Mutating a minibinder against a ricin B lectin domain

The starting design is a 90-residue minibinder that rests its second and fourth helices, along with a loop, against a ricin B lectin domain-containing protein from Polyporaceae.

Target sequence: MSFEAGKTYQIINAKGGTVLDLSGGQDHSPITGYQWNGGANQKWTLEQSNDGLQLKNAATGLYIGVDGEPTNSAPVTASSQGQHWEIKPDHSDPSVFRIFLKGTQYCLDLSDHGNSNPGTPVTLWKKWEGGANQTWKFEEAA

Starting design: MLTKKEAEKKLKEKREKFKDVDPAEVFMRHTAEFYDKGEISAEVFLELVKKYYKKHKKELEIYLKDLWELYKEKTGSNLTFEEYKKLLEQ

Structure prediction before any mutation:
Amino acid sequence: MSFEAGKTYQIINAKGGTVLDLSGGQDHSPITGYQWNGGANQKWTLEQSNDGLQLKNAATGLYIGVDGEPTNSAPVTASSQGQHWEIKPDHSDPSVFRIFLKGTQYCLDLSDHGNSNPGTPVTLWKKWEGGANQTWKFEEAA
Amino acid sequence: MLTKKEAEKKLKEKREKFKDVDPAEVFMRHTAEFYDKGEISAEVFLELVKKYYKKHKKELEIYLKDLWELYKEKTGSNLTFEEYKKLLEQ
Repeated sequence: MSFEAGKTYQIINAKGGTVLDLSGGQDHSPITGYQWNGGANQKWTLEQSNDGLQLKNAATGLYIGVDGEPTNSAPVTASSQGQHWEIKPDHSDPSVFRIFLKGTQYCLDLSDHGNSNPGTPVTLWKKWEGGANQTWKFEEAA
Repeated sequence: MLTKKEAEKKLKEKREKFKDVDPAEVFMRHTAEFYDKGEISAEVFLELVKKYYKKHKKELEIYLKDLWELYKEKTGSNLTFEEYKKLLEQ
């Protein structure tokens, strides 16, 4: 396993090149793609719990969660409770990863086919093999 | 539910919206979305994929296993991947 609990990462979309960004500070604040600027709101600390893996925003302490039931285009949002995730390497390119909602085939997906425009929503989408816009690179960040 | 014709119209609109994206990716993602959400029947899904596959076999090849898995999930079938490919080639 290349990921360690307690480490903080920037999480870069392999297609759009933007990072997971939380600009809001409240439950249900949207998580979007945004160009890297080094802000704490673009950094995510990996936490292991008894129920699985969580991703905590370094600026707010809020976790990556999902509004409502898992389905294609379900919004990925900030949550004080969060959700539990599984990080798995892509079959074709093991240097990039999908971030699955634990127990499902739905993963973090940069919408609009990985559009690099700032503020592009991150949503859940069912895994598909050619989906570079649902693959992510983890780079350790301070 | 959408008819095949209605679904094709929506796919054409998606292709126009996403002109700068690989056409096979646009096709696969939005056809799978319609099917996953229950907006098209298994028969319409199969016919759309079959039509696209006949014209764009090489470009769709990397998505075939994903389309097969979705088809199996929704129909409850025991269809093997090879049997699915045979259906597409009919």

All structures and binding changes here are computed by a model that assesses each variant's interface, and none is measured.

The binder's loop residues F18 and V21 lie against target H113. Along helix 2, E25, R29 and D36 form salt bridges with target K15, D109 and K126 respectively, while M28 covers target W128 and E33 covers target W125. Helix 4 brings Y63 and D66 to target W128, and E73 to target K126. Mutations are always in the binder, and each variant is built from and compared with the baseline, the best design so far.

1. Problem: Loop residue F18 lies against target D112 and H113. Rate F18→W for predicted binding: helps, hurts, or neutral? Solution: Neutral, so the baseline stays. W18 touches the same residues, while binder K37 loses its hydrogen bond to target S73. The site seems to accept a larger aromatic ring without rewarding it.

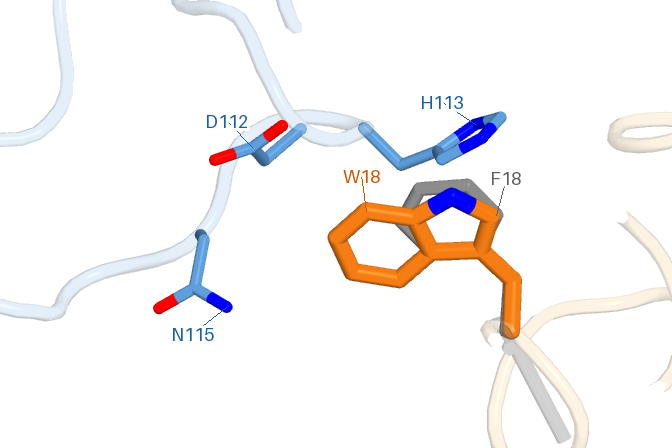
F18→W beside target D112, H113 and N115, with the old side chain gray, the new one orange and target residues blue. Dashes in these pictures mark polar contacts in a single prediction; some don't hold up in repeat predictions, and the text doesn't count them.

2. Problem: F34 in helix 2 has no consistent target contact, and L70 in helix 4 only grazes target K126. Is the variant with F34→L and L70→N a predicted improvement over the baseline? Solution: Yes, an improvement, and both mutations carry forward. L34 still lacks a consistent contact and N70 still grazes K126, so the contacts do not explain the gain, and neither mutation can be credited alone.

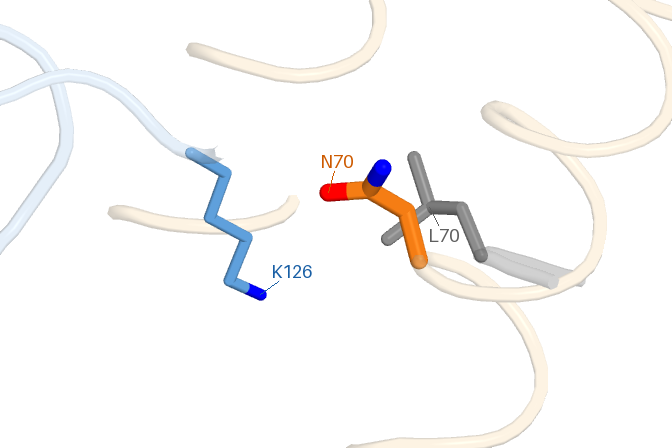
L70→N beside target K126.

3. Problem: F18 rests on target D112 and H113, while E69 in helix 4 has no regular partner on the target. Classify the predicted effect of F18→V with E69→L on affinity: enhancing, neutral, or detrimental? Solution: Detrimental, and neither is kept. The binder cannot be placed reliably, so its new contacts are unknown. Valine may be too small to replace the ring, though E69→L could contribute.

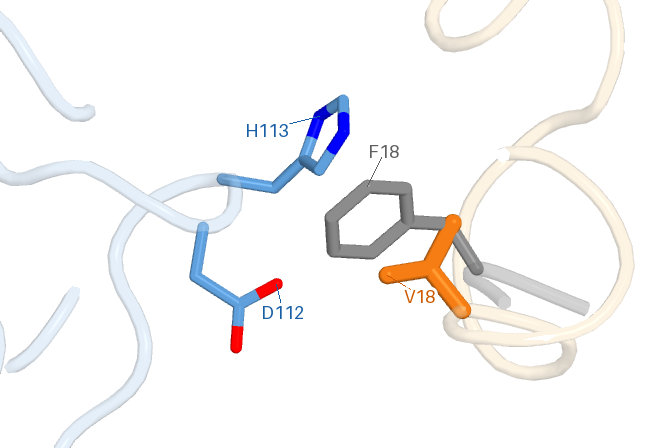
F18→V beside target D112 and H113.

4. Problem: In helix 2, R29 pairs with target D109 and lies against H113, W125 and W128, while E33 hydrogen-bonds to target S73 and covers W125. If R29→D and E33→D go in, is the modelled complex more or less stable? Solution: Less stable, so the baseline holds. Both aspartates touch target W125, with D29 hydrogen-bonding to H113 and D33 to N72. Binder A32 and Y63 gain packing, but D36 loses its hold on target N72 and Y106. Short, charged side chains may cover this aromatic surface poorly.

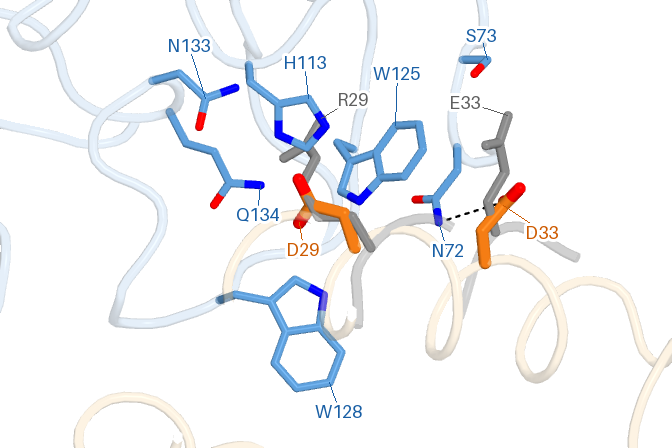
R29→D and E33→D among target N72, S73, H113, W125 and W128.

5. Problem: E25 in helix 2 forms a salt bridge with target K15, hydrogen-bonds to H113 and lies against H113 and W128. N70 grazes target K126. Rate E25→D with N70→F for predicted binding: helps, hurts, or neutral? Solution: Hurts, and both are dropped. No dependable binding arrangement emerges. Aspartate keeps the charge but may fall short of glutamate's partners, although this variant cannot separate the mutations.

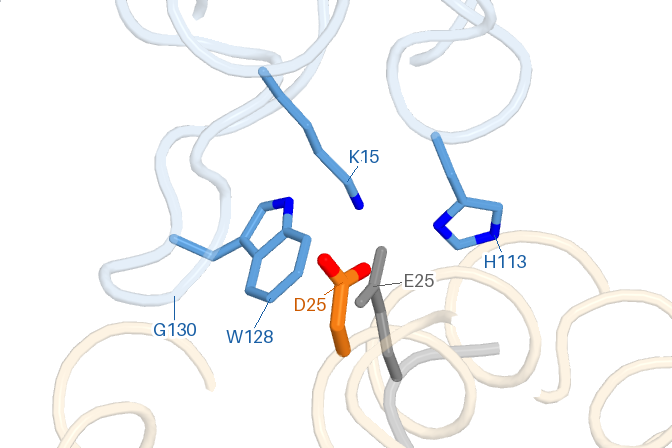
E25→D near target K15, H113 and W128.

6. Problem: F18 sits against target D112 and H113, and V26 in helix 2 just brushes that histidine. Is the variant with F18→R and V26→N expected to bind better than the baseline? Solution: No, it's a step backward and is set aside. The binder's position becomes uncertain. Arginine could in principle pair with target D112, but losing nonpolar surface around H113 may cost more.

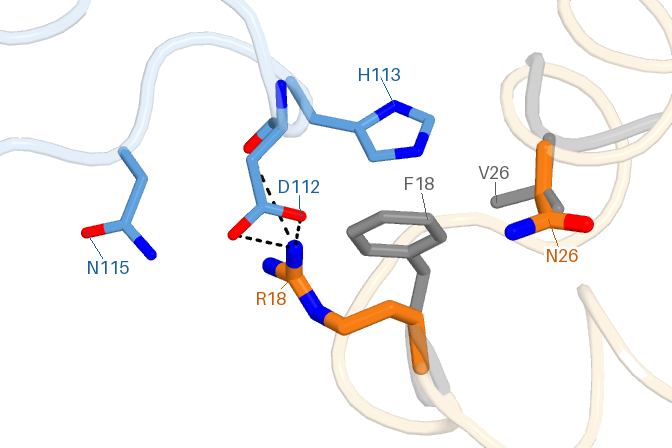
F18→R and V26→N near target D112, H113 and N115.

7. Problem: A32 in helix 2 makes only glancing contact with target N72. Classify the computed effect of A32→S on affinity: enhancing, neutral, or detrimental? Solution: Detrimental, so alanine stays. S32 has the same glancing contact, and binder N70 gains a hydrogen bond to target K126, which leaves the decline unexplained by contacts. Serine's weaker helix preference or greater polarity may be responsible.

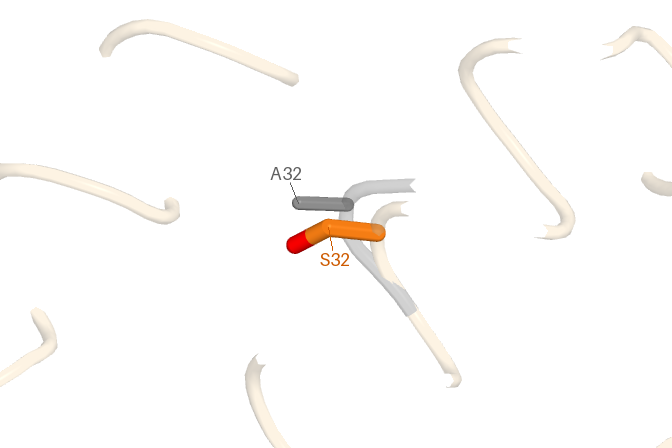
A32→S, with no target residue near enough to draw.

8. Problem: E25 engages target K15, H113 and W128. D36, farther along helix 2, hydrogen-bonds to target Y106 and the N72 backbone and pairs with K126. With E25→F and D36→W, is the predicted complex more or less stable? Solution: Far less stable, and the baseline stands. The model finds no trustworthy placement. Bulky rings cannot replace the acids' salt bridges and may crowd the interface, but each mutation's share is unknown.

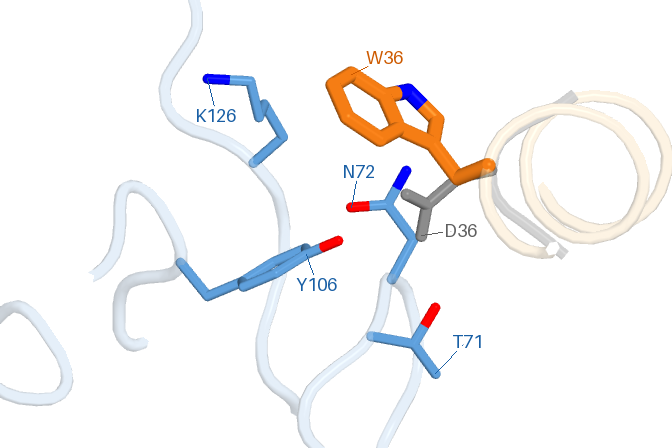
D36→W beside target T71, N72, Y106 and K126.

9. Problem: Loop residue V21 leans on target H113, and D36 engages target N72, Y106 and K126. Rate V21→Q with D36→R for predicted binding: helps, hurts, or neutral? Solution: Hurts badly, so neither carries forward. The complex is too uncertain to assign contacts. Arginine may repel target K126, and glutamine may spoil a small nonpolar contact with H113.

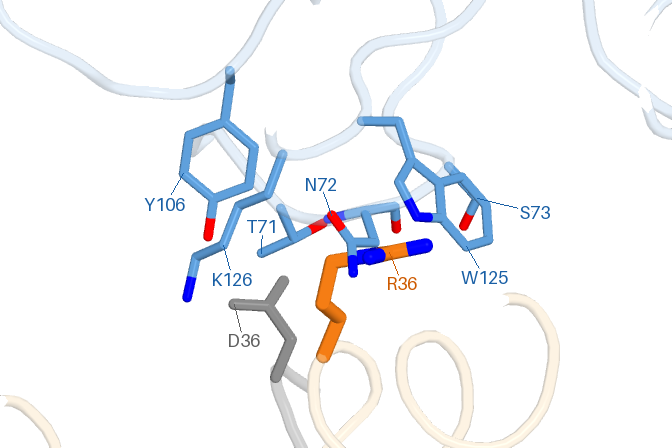
D36→R near target N72, Y106 and K126, with the variant overlaid on the earlier design's pose.

10. Problem: In helix 2, E33 and K37 both hydrogen-bond to target S73, and E33 also covers W125. Is the variant with E33→Q and K37→Q a predicted improvement in binding? Solution: No, it's a step backward, and the baseline remains. Q33 keeps target W125 but loses S73. Q37 bonds to target S73 and the N72 backbone, and binder D36 gains a bond to target T71. These contacts do not explain the decline, though losing a favorable charge pair within the helix might.

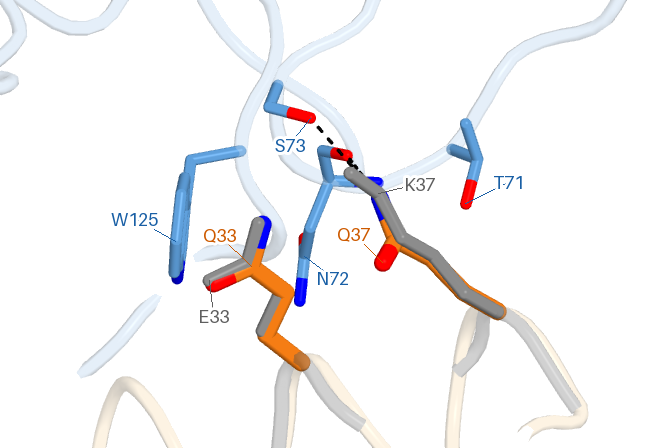
E33→Q and K37→Q beside target T71, N72, S73 and W125.

11. Problem: E25 pairs with target K15, hydrogen-bonds to H113 and lies along W128. Classify the predicted effect of E25→D alone on affinity: enhancing, neutral, or detrimental? Solution: Strongly detrimental, so glutamate stays. The binder has no reliable placement. Since only a methylene group is removed, reach appears to matter even when charge is preserved. The smaller decline in variant 5 hints that N70→F offsets some of the loss, though both structures are uncertain.

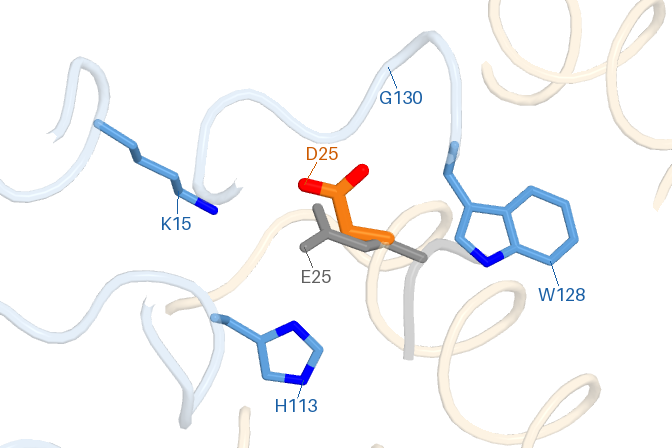
E25→D with target K15, H113, W128 and G130.

12. Problem: In helix 2, M28 rests on target W128 and A32 brushes target N72. If M28→F and A32→V go in, is the modelled complex more or less stable? Solution: More stable, and this becomes the baseline. F28 rests on target W128, and V32 lightly touches N72 and W125. Binder R29 loses target W128, and D36 loses its bonds to target Y106 and K126. Better nonpolar coverage of the tryptophans may outweigh those losses, but neither mutation is tested alone.

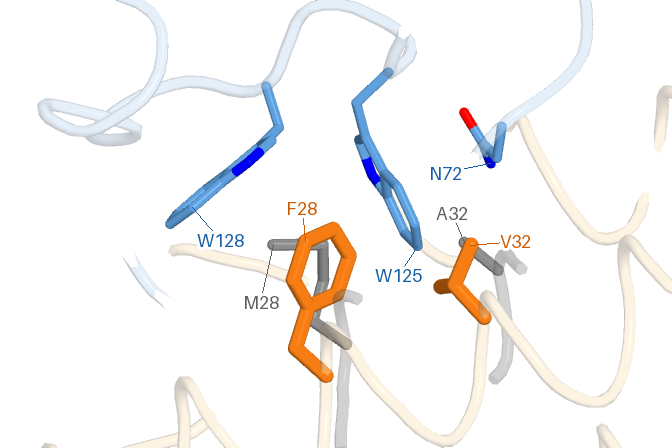
M28→F and A32→V beside target N72, W125 and W128.

13. Problem: D36 now simply lies against target N72, and D66 in helix 4 against target W128. Rate D36→E with D66→E for predicted binding: helps, hurts, or neutral? Solution: Hurts greatly, and both aspartates stay. E36 adds hydrogen bonds to target N72 and Y106, while E66 still meets W128. The contacts do not account for so large a loss. The longer side chains may fit only with strain.

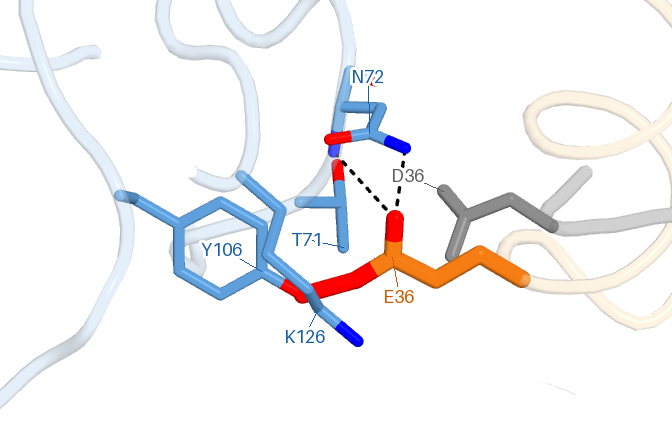
D36→E beside target T71, N72, Y106 and K126.

14. Problem: R29 forms a salt bridge with target D109 and lies against H113 and W125. Loop residue L79 has no lasting target contact. Is the variant with R29→Y and L79→I expected to improve binding? Solution: No, it's a step backward and is not kept. Y29 hydrogen-bonds to target D109 and touches H113, W125 and W128. Its rigid ring may be too bulky here, although an effect of L79→I cannot be excluded.

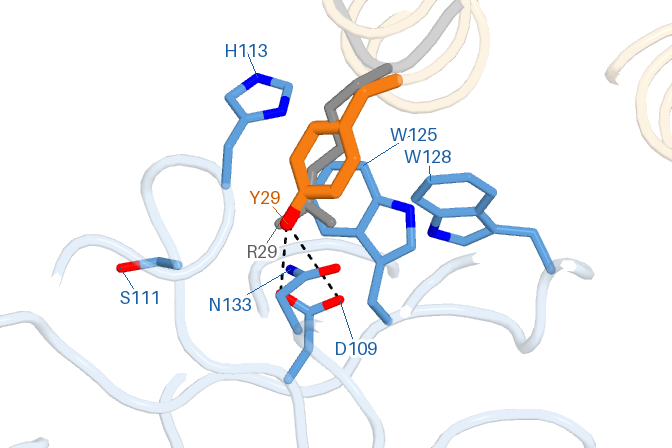
R29→Y among target D109, H113, W125 and W128.

15. Problem: F28 and D66 meet target W128 from helices 2 and 4. Classify the computed effect of F28→I with D66→S on affinity: enhancing, neutral, or detrimental? Solution: Neutral, so the baseline is unchanged. Both new residues touch W128, and S66 hydrogen-bonds to the backbone of target E129. Binder V32 settles against both target tryptophans, and L67 gains contact with W128 as E25 loses it. This patch seems to allow alternative packing arrangements.

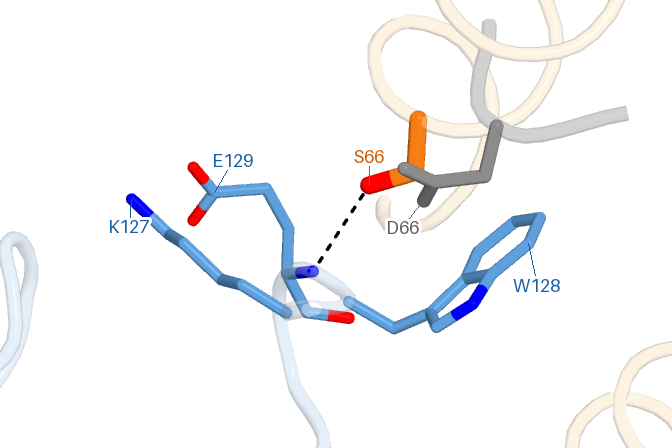
D66→S beside target K127, W128 and E129.

16. Problem: R29 lies against target H113 and W125 and pairs with D109. If R29→V goes in, is the predicted complex more or less stable? Solution: Far more stable, and V29 joins the baseline. The salt bridge is gone, and valine nestles against target H113, W125 and W128. Tyrosine touches these rings too, so the advantage probably comes from a compact, nonpolar shape that fits among them without burying a charge.

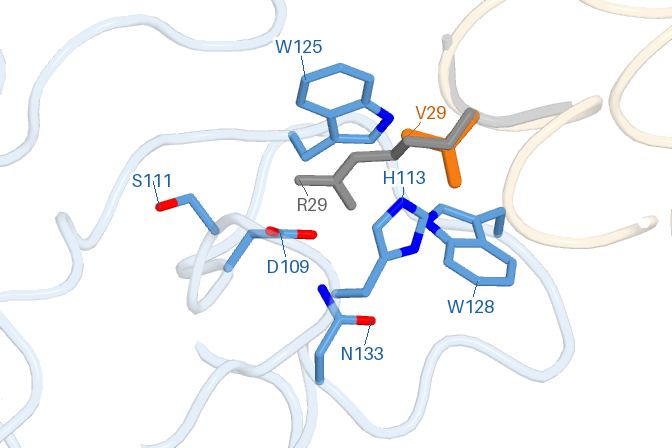
R29→V among target D109, H113, W125 and W128.

17. Problem: E25 retains its salt bridge to target K15 and its contacts with H113 and W128. Rate E25→K for predicted binding: helps, hurts, or neutral? Solution: Hurts severely, and the mutation is dropped. No convincing bound arrangement appears. The likely cause is that an attraction to target K15 becomes a repulsion.

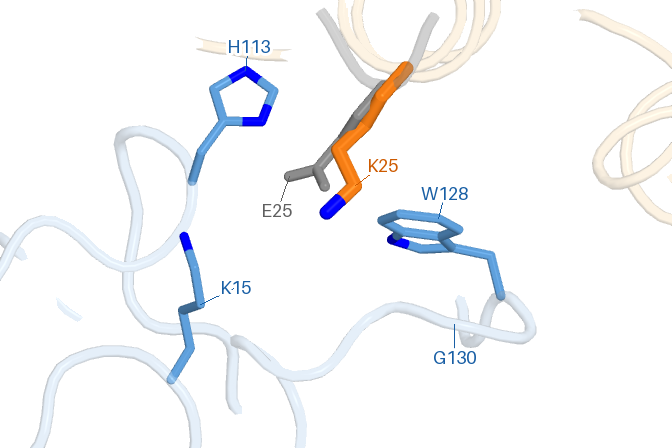
E25→K near target K15, H113 and W128.

18. Problem: K17 in helix 1 skims target D112, and E33 covers target W125. Is the variant with K17→R and E33→M a predicted improvement over the baseline? Solution: No, it's a step backward, and neither is retained. R17 gains a salt bridge with D112 and M33 still covers W125, so the contacts offer no clear reason. Every variant that replaces E33 declines, which suggests a preference for glutamate, but each carries another mutation too.

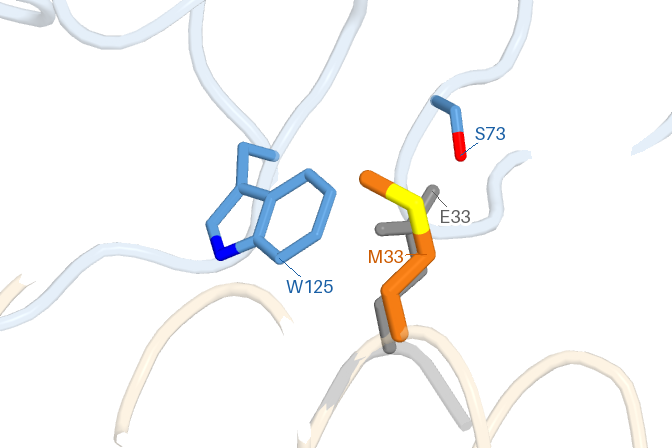
E33→M beside target S73 and W125.

19. Problem: From its loop, F18 presses against target D112 and H113. Classify the expected effect of F18→N on affinity: enhancing, neutral, or detrimental? Solution: Strongly detrimental, so phenylalanine stays. N18 hardly reaches either residue. Together with the tolerated tryptophan and the poorer valine and arginine variants, this suggests that the site needs a broad aromatic face.

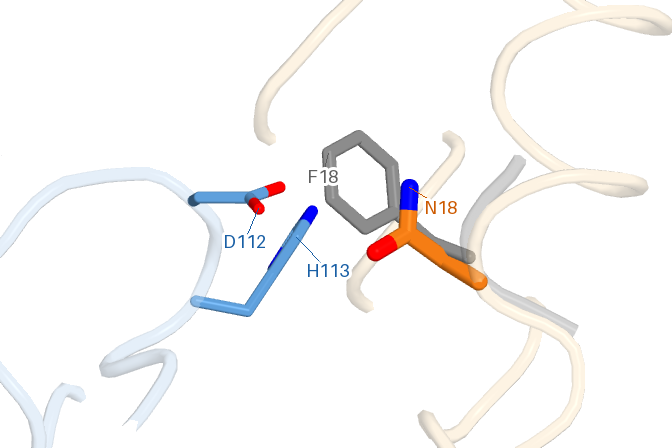
F18→N beside target D112 and H113.

The best design is variant 16, which carries M28→F, R29→V, A32→V, F34→L and L70→N. It is predicted to bind far better than the starting design, and its interface is modelled with confidence.

Final design: MLTKKEAEKKLKEKREKFKDVDPAEVFFVHTVELYDKGEISAEVFLELVKKYYKKHKKELEIYLKDLWENYKEKTGSNLTFEEYKKLLEQ

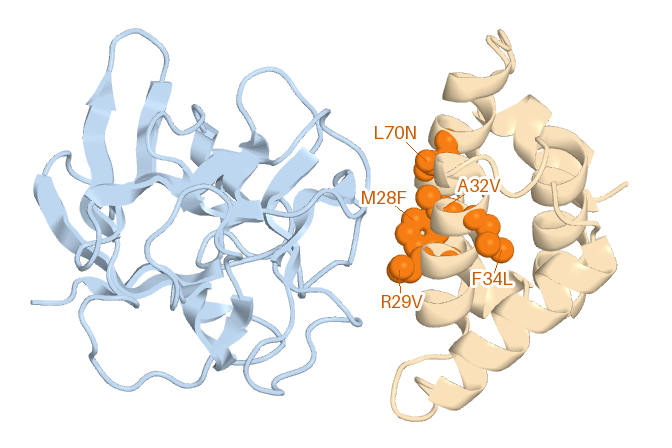
The whole final complex, with the target pale blue, the binder pale orange and side chains that differ from the start as orange spheres.

The predictions favor a binder that fits nonpolar side chains around target H113, W125 and W128. Compact valine at binder position 29 gives the clearest gain, even at the cost of a salt bridge. Position 18 favors an aromatic ring against target D112 and H113, with V21 and H30 also meeting that histidine. Phenylalanine at 28 and valine at 32 are favored as a pair, and isoleucine at 28 is tolerated alongside serine at 66.

The clearest polar requirement is glutamate at binder position 25, with both the charge and the length to reach target K15 and H113. On weaker evidence from paired mutations, the predictions also favor keeping E33 against target W125 and D36 against target N72. Helix 4 completes the interface, with Y63 and D66 on target W128 and E73 paired with target K126.

The predictions argue against shortening E25 or reversing its charge, removing the ring at 18, placing serine at 32, and, less certainly, enlarging D36. Added hydrogen bonds and salt bridges are a poor guide on this surface, since several variants gain them while predicted binding weakens.